User: A loop tryptophan marks this site on the glycine cleavage H-protein of Aerococcus, and a nanobody is modelled against it.

Target: MEKVYTDNGLWLTQTADKQVIIGLSKAGQEEFGDISFINYLVDQDLVAGEAFVSIEAEKAVTDILAPLSGKLVGKNEKAEGTPTDLNSDKDNLNWLVAVEPSSAFDPTTFKPEETK

Starting nanobody: QVQLVESGGGSVQAGGSLRLSCAASGSTIDDYTVGWFRQAPGKEREGVAALDVEYELPYYANSVKGRFTVSLDNAKNTVYLQMNSLKPEDTALYYCAAGRKVKIGEIRPSDFDYWGQGTQVTVSA

Structure prediction before any mutation:
């Protein structure tokens, strides 16, 4: 599953069952700095273009916009207790949500490589 | 190719706790979902909890949410089921199972390819 990227600091990958995992990319980690707090703003659904998570980091509190719409099937609850996981280079630490997308995921609408 | 061995079952008083272990051998479980199932006498085997190992993403049947927790010890290739606030209706033979391409949020026996032999949990009133 190759990752694709957003301009606002996220990576996305598709699971074998067409679900999507969304996490904090290296570019996002560098832009935000050390993360001290994460607060999920949604419980059931993501809506593209609307904020789904708030991150308190070194420079500011940032609301991150959802890159797609769908049903929320998982949250990284471990990161709520240990926000520094989100600064890790490991995908299994820096992921944010798992989503059942509303329409078929099209990776070509995202960047194939991280640009920052 | 994956062999699974459960341990940690036993008898406990209602309100008590047990921790089950699912030790995997023959292959790493990094790209598997590990599920916990249970079967009481005269009933169908039902999904209890699962862990998508790649993302350490746990999920649970509604009947156990808030009481049971799955976790991973990757160095030991082992998944645990911590069972708290046990009730007599939790009495069953508990199995761990491993499968690939298991949809997150679903714990259906047909999605799992490898199965352990089971460990008995008995909860008395």
């Amino acid at each position: 599953m190759e990752k694709v990227y957003t301009d606002n600091g996220l990576w996305l990958t598709q699971t074998a069952d067409k679900q999507v995992i969304i996490g904090l990319s290296k570019a996002g980690q560098e832009e935000f700095g050390d993360i001290s707090f994460i607060n999920y703003l949604v419980d059931q659904d993501l809506v593209a273009g609307e904020a789904f998570v708030s991150i308190e980091a070194e420079k500011a509190v940032t609301d991150i916009l959802a890159p797609l719409s769908g049903k929320l099937v998982g949250k990284n609850e471990k990161a709520e207790g240990t926000p520094t996981d989100l600064n890790s280079d490991k995908d299994n630490l820096n992921w944010l949500v798992a989503v059942e997308p509303s329409s078929a995921f099209d990776p070509t609408t995202f960047k194939p490589e991280e640009t920052k | 190719q994956v062999q699974l061995v459960e341990s940690g079952g036993g008898s406990v008083q209602a309100g008590g706790s047990l921790r089950l272990s699912c030790a995997a051998s023959g292959s790493t479980i990094d790209d598997y979902t590990v599920g916990w199932f249970r079967q009481a006498p005269g009933k169908e085997r039902e999904g209890v909890a699962a862990l998508d190992v790649e993302y350490e993403l746990p999920y649970y049947a509604n009947s156990v949410k808030g009481r049971f927790t799955v976790s991973l010890d990757n160095a030991k290739n082992t998944v645990y089921l911590q069972m708290n606030s046990l009730k007599p209706e939790d009495t069953a033979l508990y199995y761990c199972a491993a499968g690939r391409k298991v949809k997150i949020g679903e714990i259906r026996p047909s999605d799992f390819d490898y199965w352990g032999q089971g460990t008995q949990v008995t909860v008395s009133a």

Numbering each chain sequentially, without an antibody scheme, where do they meet?

Model: In the binder's CDR2, Tyr55 and Leu57 lie against that tryptophan, the target's Trp95. In CDR3, Lys103 and Ile104 meet the target around Gln19. All structures and binding changes here are computed predictions, not measurements.

User: The first candidate carries binder mutations K101G/K103P. Lys101 grazes the target's Ala16 and Asp17, while Lys103 contacts Asp17 and Gln19 and forms a salt bridge with Glu100. What happens?

Model: Computed binding goes down sharply, and no reliable complex emerges. Proline cannot make the salt bridge and constrains the loop, though the flexible glycine may also contribute.

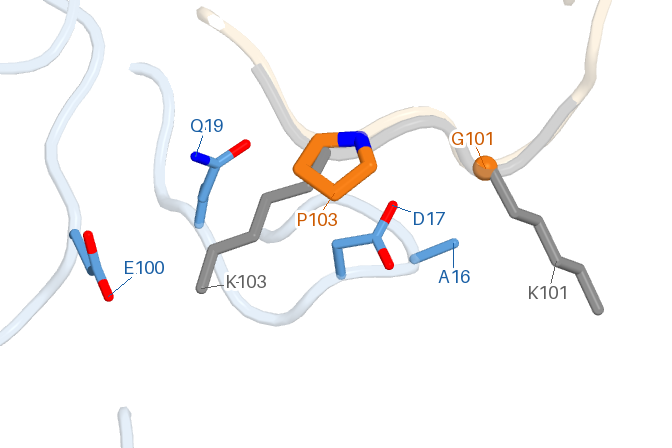
K101G/K103P near target Ala16, Asp17, Gln19 and Glu100, with old side chains gray, new ones orange and target residues blue. Here and below, any dashes link polar atoms that lie close in one sampled model; the discussion ignores those that don't recur across predictions.

User: What about E54Y/L57I? Glu54 only brushes the target's Asn92, and Leu57 rests on Trp95.

Model: This ranks better and becomes the incumbent, the design to beat. Tyr54 lies against Asn92 and makes a backbone hydrogen bond with it, while Ile57 keeps the Trp95 contact. The ring's broader surface plausibly helps, but neither mutation is isolated.

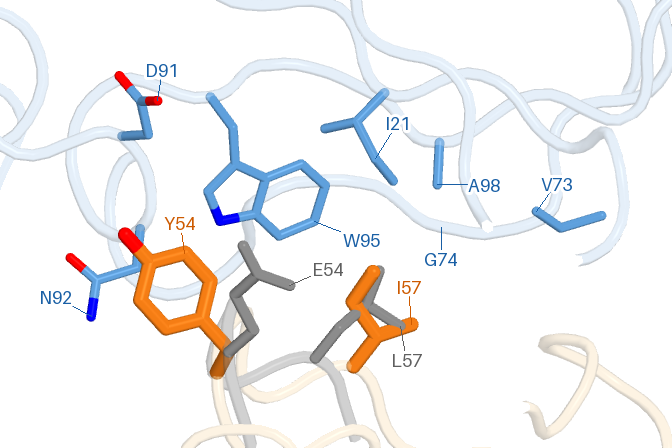
E54Y/L57I near target Asn92 and Trp95.

User: Y54R/V102T replaces that ring on Asn92, along with a valine that skims the target's Asp17. How does it fare?

Model: It underperforms in silico. Arg54 hardly reaches Asn92, and Thr102 stays peripheral. The binder's Tyr55 stops pressing against Asn92 and Trp95, and Lys101 against Ala16, so the ring may support its neighbor.

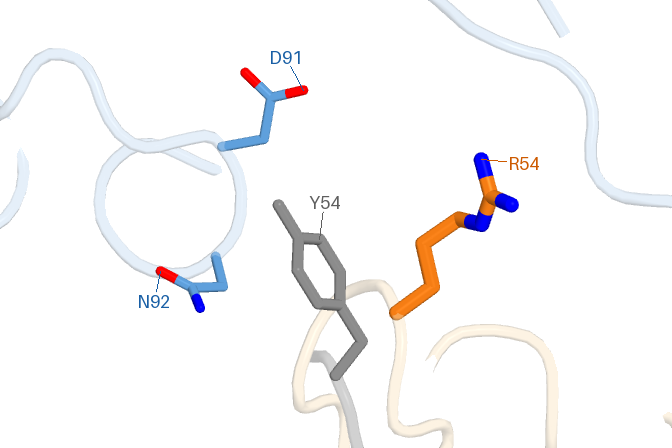
Y54R near target Asp91 and Asn92.

User: And Y54F/P58G? Tyr54 sits on Asn92, while Pro58 has no lasting target contact.

Model: Computed binding goes up, making this the incumbent. Phe54 spans the target's Asp91 and Asn92 without the hydrogen bond. Lys103 loses a backbone hydrogen bond to Asp17, and Ile104 its packing with Gln19. Gly58 stays clear of the target but might relax CDR2; the contacts alone don't explain the gain.

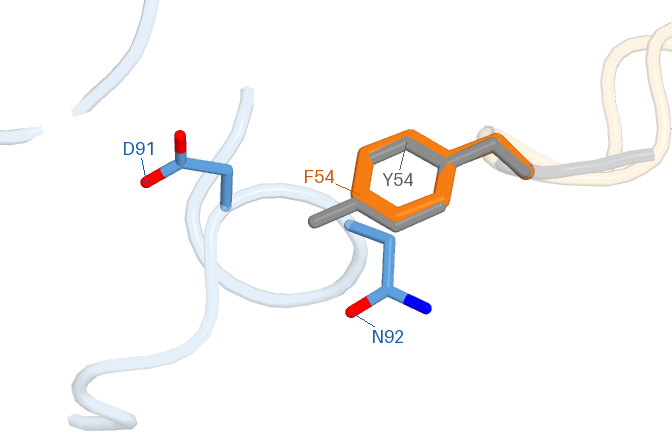
Y54F near target Asp91 and Asn92.

User: Next is Y55I/E56L. Tyr55 touches the target's Ile21, Asn92 and Trp95, with a backbone hydrogen bond to Trp95. Glu56 just reaches Lys78.

Model: The pair is predicted to impair binding severely, leaving no trustworthy pose. Isoleucine probably cannot cover what the flat ring does, and leucine brings a nonpolar group near a charge.

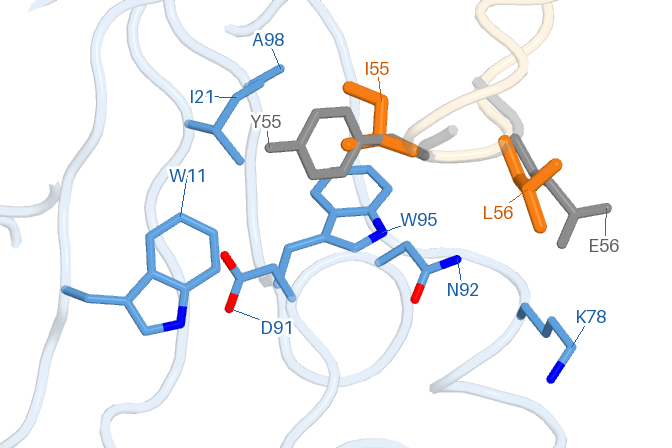
Y55I/E56L laid onto the earlier pose, near target Ile21, Lys78 and Trp95.

User: What of F54I/E56S, changing the ring on Asp91 and Asn92 and the glutamate near Lys78?

Model: It ranks far worse. The binder shifts, Ile54 has no stable contact, and Ser56 meets Asn92. Tyr55 trades packing with Asn92 and Trp95 for the target's Thr15, while Ile57 and Ile104 reach Ile21. Hydrophobicity alone seems insufficient at 54, though Ser56 could share the blame.

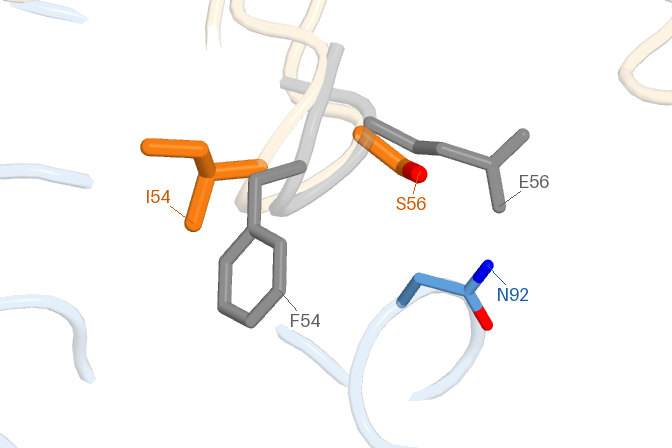
F54I/E56S near target Asn92, with the old binder laid onto the new pose.

User: F54Y/Y55I alters both rings, one on Asp91 and Asn92, the other on Ile21, Asn92 and Trp95. The result?

Model: Computed binding drops steeply. Ile55 retains only Ile21, Tyr54 merely grazes the target's Met1, and Ile104 leaves Val73. New contacts from Glu56 to Asn92 and Ile57 to Ile21 don't compensate. Since Tyr54 suits an earlier incumbent, losing Tyr55 is the likelier cause.

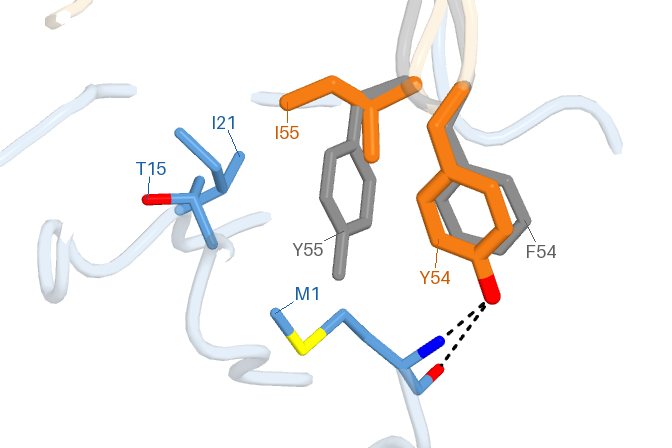
F54Y/Y55I near target Met1, Thr15 and Ile21, with the old binder laid onto the new pose.

User: How about F54Y/I57L? Phe54 covers Asp91 and Asn92, and Ile57 touches Trp95.

Model: It outperforms the incumbent in silico and replaces it, keeping Gly58. Tyr54 regains the backbone hydrogen bond with Asn92, Leu57 reaches the target's Gly74 as well as Trp95, and Glu56 settles against Lys78. Leucine branches farther from the backbone than isoleucine, which may fit this surface better.

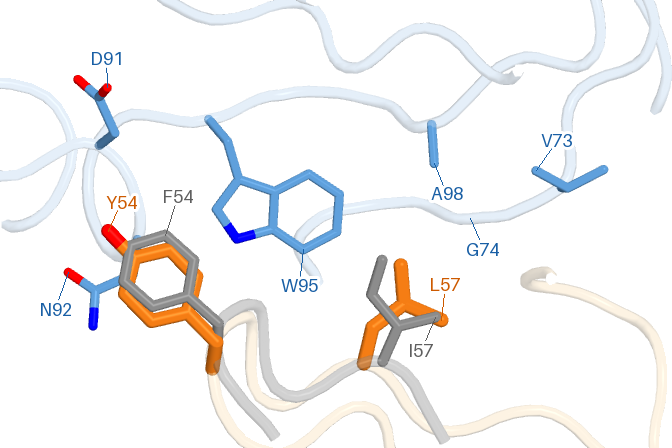
F54Y/I57L near target Gly74, Asn92 and Trp95.

User: R108K/D111A changes CDR3 residues with no persistent target contact. Does it matter?

Model: Computed binding stays about level, so the incumbent remains. Both replacements also stay off the target, which probably explains it.

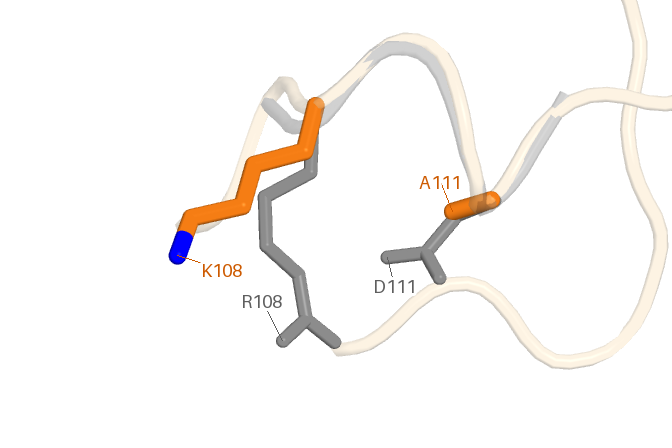
R108K/D111A, with no target residue close enough to draw.

User: Then Y54N/I104V? Tyr54 holds Asn92, while Ile104 touches the target's Val73 and makes a backbone hydrogen bond with Gln19.

Model: This candidate ranks much worse. Val104 preserves both interactions, but Asn54 scarcely meets Asn92. That points toward the missing ring, although the smaller valine may fill its space less well.

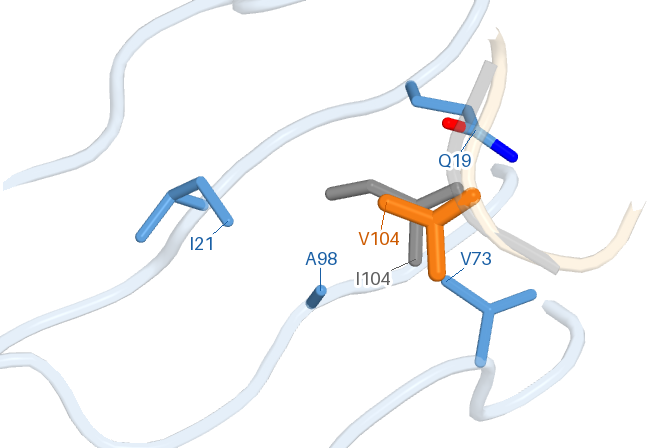
I104V near target Gln19, Ile21 and Val73.

User: In V34I/D111A, neither original residue, in CDR1 or CDR3, steadily touches the target. Any effect?

Model: It ranks about the same and is not kept. Neither new side chain engages the target, and Lys103 loses its Gln19 contact without evident cost.

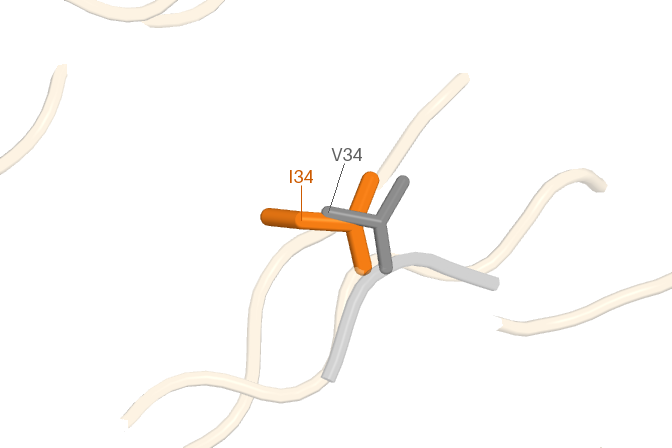
V34I, with no target residue close enough to draw.

User: What does Y54H/I104R do to the tyrosine on Asn92 and the isoleucine at Gln19 and Val73?

Model: It is predicted to impair binding greatly. His54 touches Asn92 and hydrogen-bonds to Asp91; Arg104 hydrogen-bonds to Thr15 and Gln19 but abandons Val73. Glu56 comes off Lys78, and Lys103 off Gln19. The added polar bonds apparently cannot replace the lost nonpolar fit.

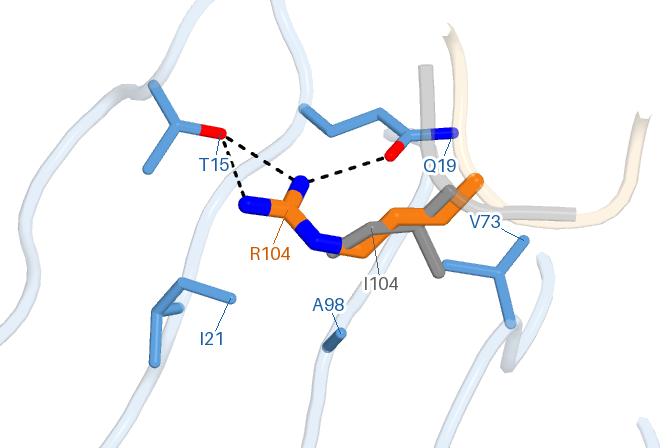
I104R near target Thr15, Gln19 and Val73.

User: And Y54H/I104E, with an acid replacing that isoleucine at Gln19 and Val73, and histidine again at Asn92?

Model: Computed binding again goes far down. His54 engages Asp91 and Asn92, but the pose moves and Glu104 only skims Thr15, Asp17 and Lys18. Glu56 leaves Lys78, and Lys103 loses Gln19 and its salt bridge. Either charge seems unwelcome at 104, though His54 accompanies both.

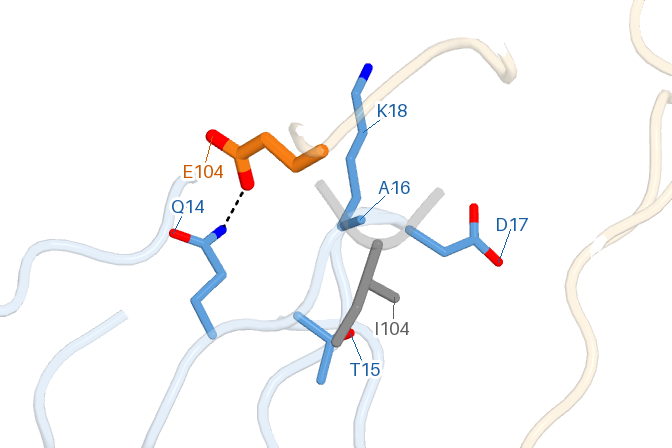
I104E near target Thr15, Asp17 and Lys18, with the old binder laid onto the new pose.

User: L57V/K103S shortens the leucine on Gly74 and Trp95 and the lysine paired with Glu100. How does it rank?

Model: Far worse. Val57 keeps Trp95 but misses Gly74, and Glu56 loses Lys78. Ser103 touches Gln19 and hydrogen-bonds to Asp17 and the Ala16 backbone, yet the salt bridge is gone. Reach probably matters at one or both positions.

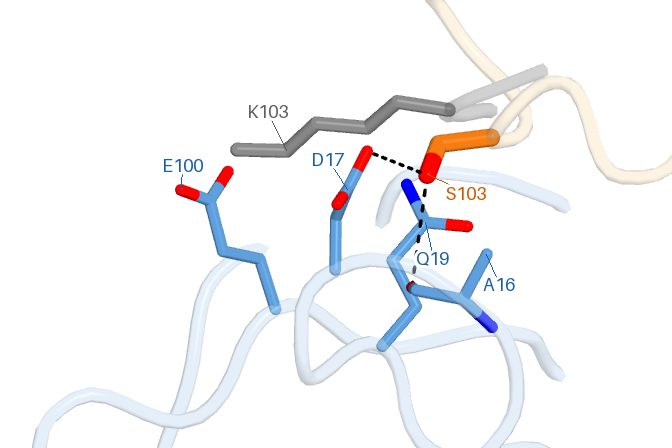
K103S near target Ala16, Asp17, Gln19 and Glu100.

User: Consider V102K/I104Q. Val102 lightly touches Asp17, and Ile104 holds Gln19 and Val73.

Model: It underperforms heavily in silico. The binder repositions, with Lys102 against Ala16 and Gln104 against Lys18 and Gln19, away from Val73. Tyr55 gains Thr15 and Tyr59 bonds to Gln19, but Tyr55's hydrogen bond to Trp95 disappears, as do Glu56's contact with Lys78 and Lys103's with Gln19. Even an uncharged polar group may suit 104 poorly.

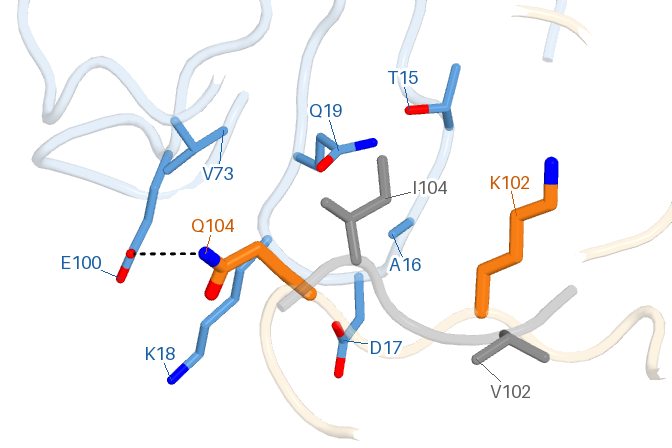
V102K/I104Q near target Ala16, Lys18 and Gln19, with the old binder laid onto the new pose.

User: What about E56Q/K101Y? Glu56 lies against Lys78, and Lys101 brushes Ala16 and Asp17.

Model: Computed binding is essentially unchanged, and the incumbent stays. Gln56 and Tyr101 make the same contacts, suggesting neither charge is essential.

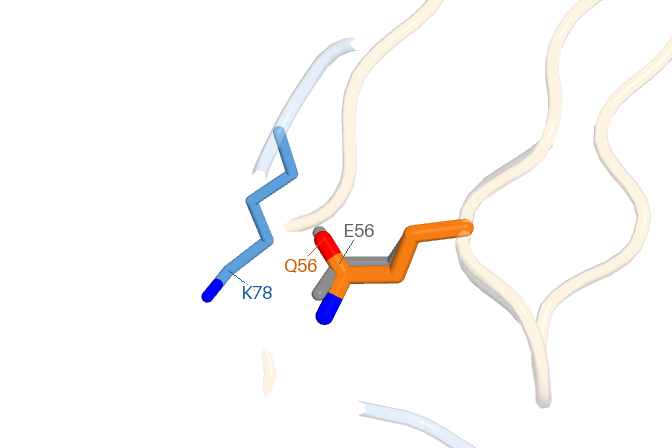
E56Q near target Lys78.

User: Y54K/I104P replaces the ring on Asn92 and the residue whose backbone bonds to Gln19. What follows?

Model: It ranks far lower, with no dependable placement on the target. Lysine offers no flat surface, and proline lacks a backbone hydrogen to donate, so both mutations are suspects.

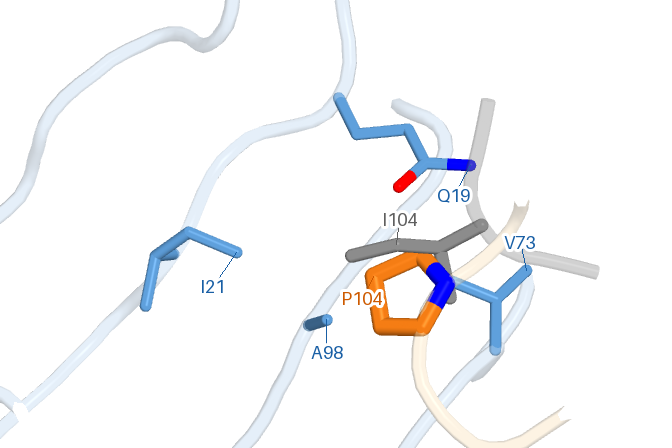
I104P near target Gln19 and Val73.

User: And Y54P/L57D, where Tyr54 meets Asn92 and Leu57 meets Gly74 and Trp95?

Model: Computed binding falls sharply, and the pose becomes uncertain. Proline may distort CDR2, while aspartate would put a charge against a nonpolar surface.

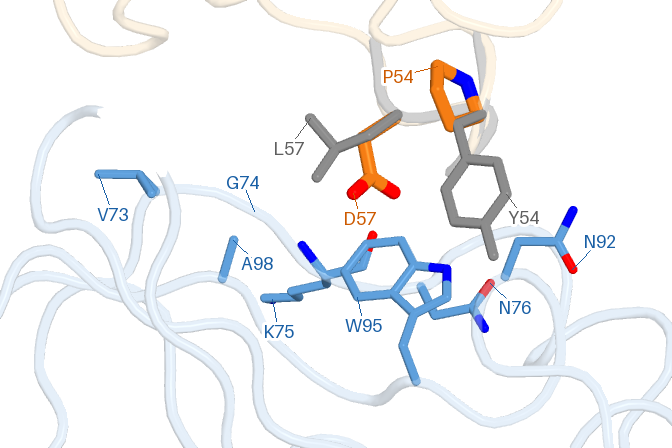
Y54P/L57D laid onto the earlier pose, near target Gly74, Asn92 and Trp95.

User: Which design is best overall?

Model: The incumbent from F54Y/I57L, which differs from the start only by E54Y/P58G. It ranks far better than the start, with a confidently predicted interface.

Final nanobody: QVQLVESGGGSVQAGGSLRLSCAASGSTIDDYTVGWFRQAPGKEREGVAALDVYYELGYYANSVKGRFTVSLDNAKNTVYLQMNSLKPEDTALYYCAAGRKVKIGEIRPSDFDYWGQGTQVTVSA

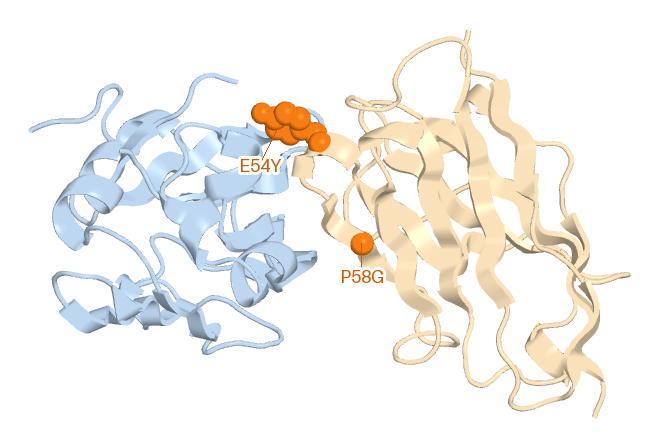
The final complex, target pale blue and binder pale orange, with side chains that differ from the start as orange spheres.

User: So what does this target want from a binder?

Model: The predictions favor tyrosine or phenylalanine at binder position 54 against the target's Asn92, Tyr55 across Ile21, Asn92 and Trp95, and a nonpolar side chain at 57, seemingly best as leucine, over Gly74 and Trp95. Gly58 may help indirectly. In CDR3, they favor Lys103 reaching Glu100, and Ile104 against Val73 with its backbone bonded to Gln19. Glutamate or glutamine serves at 56 beside Lys78, while 34, 101, 108 and 111 tolerate some change.

They disfavor losing either CDR2 ring, putting proline at contact positions, shortening 103, and placing charge at 57 or polar groups at 104. Because the mutations come in pairs, each single-position preference remains an inference.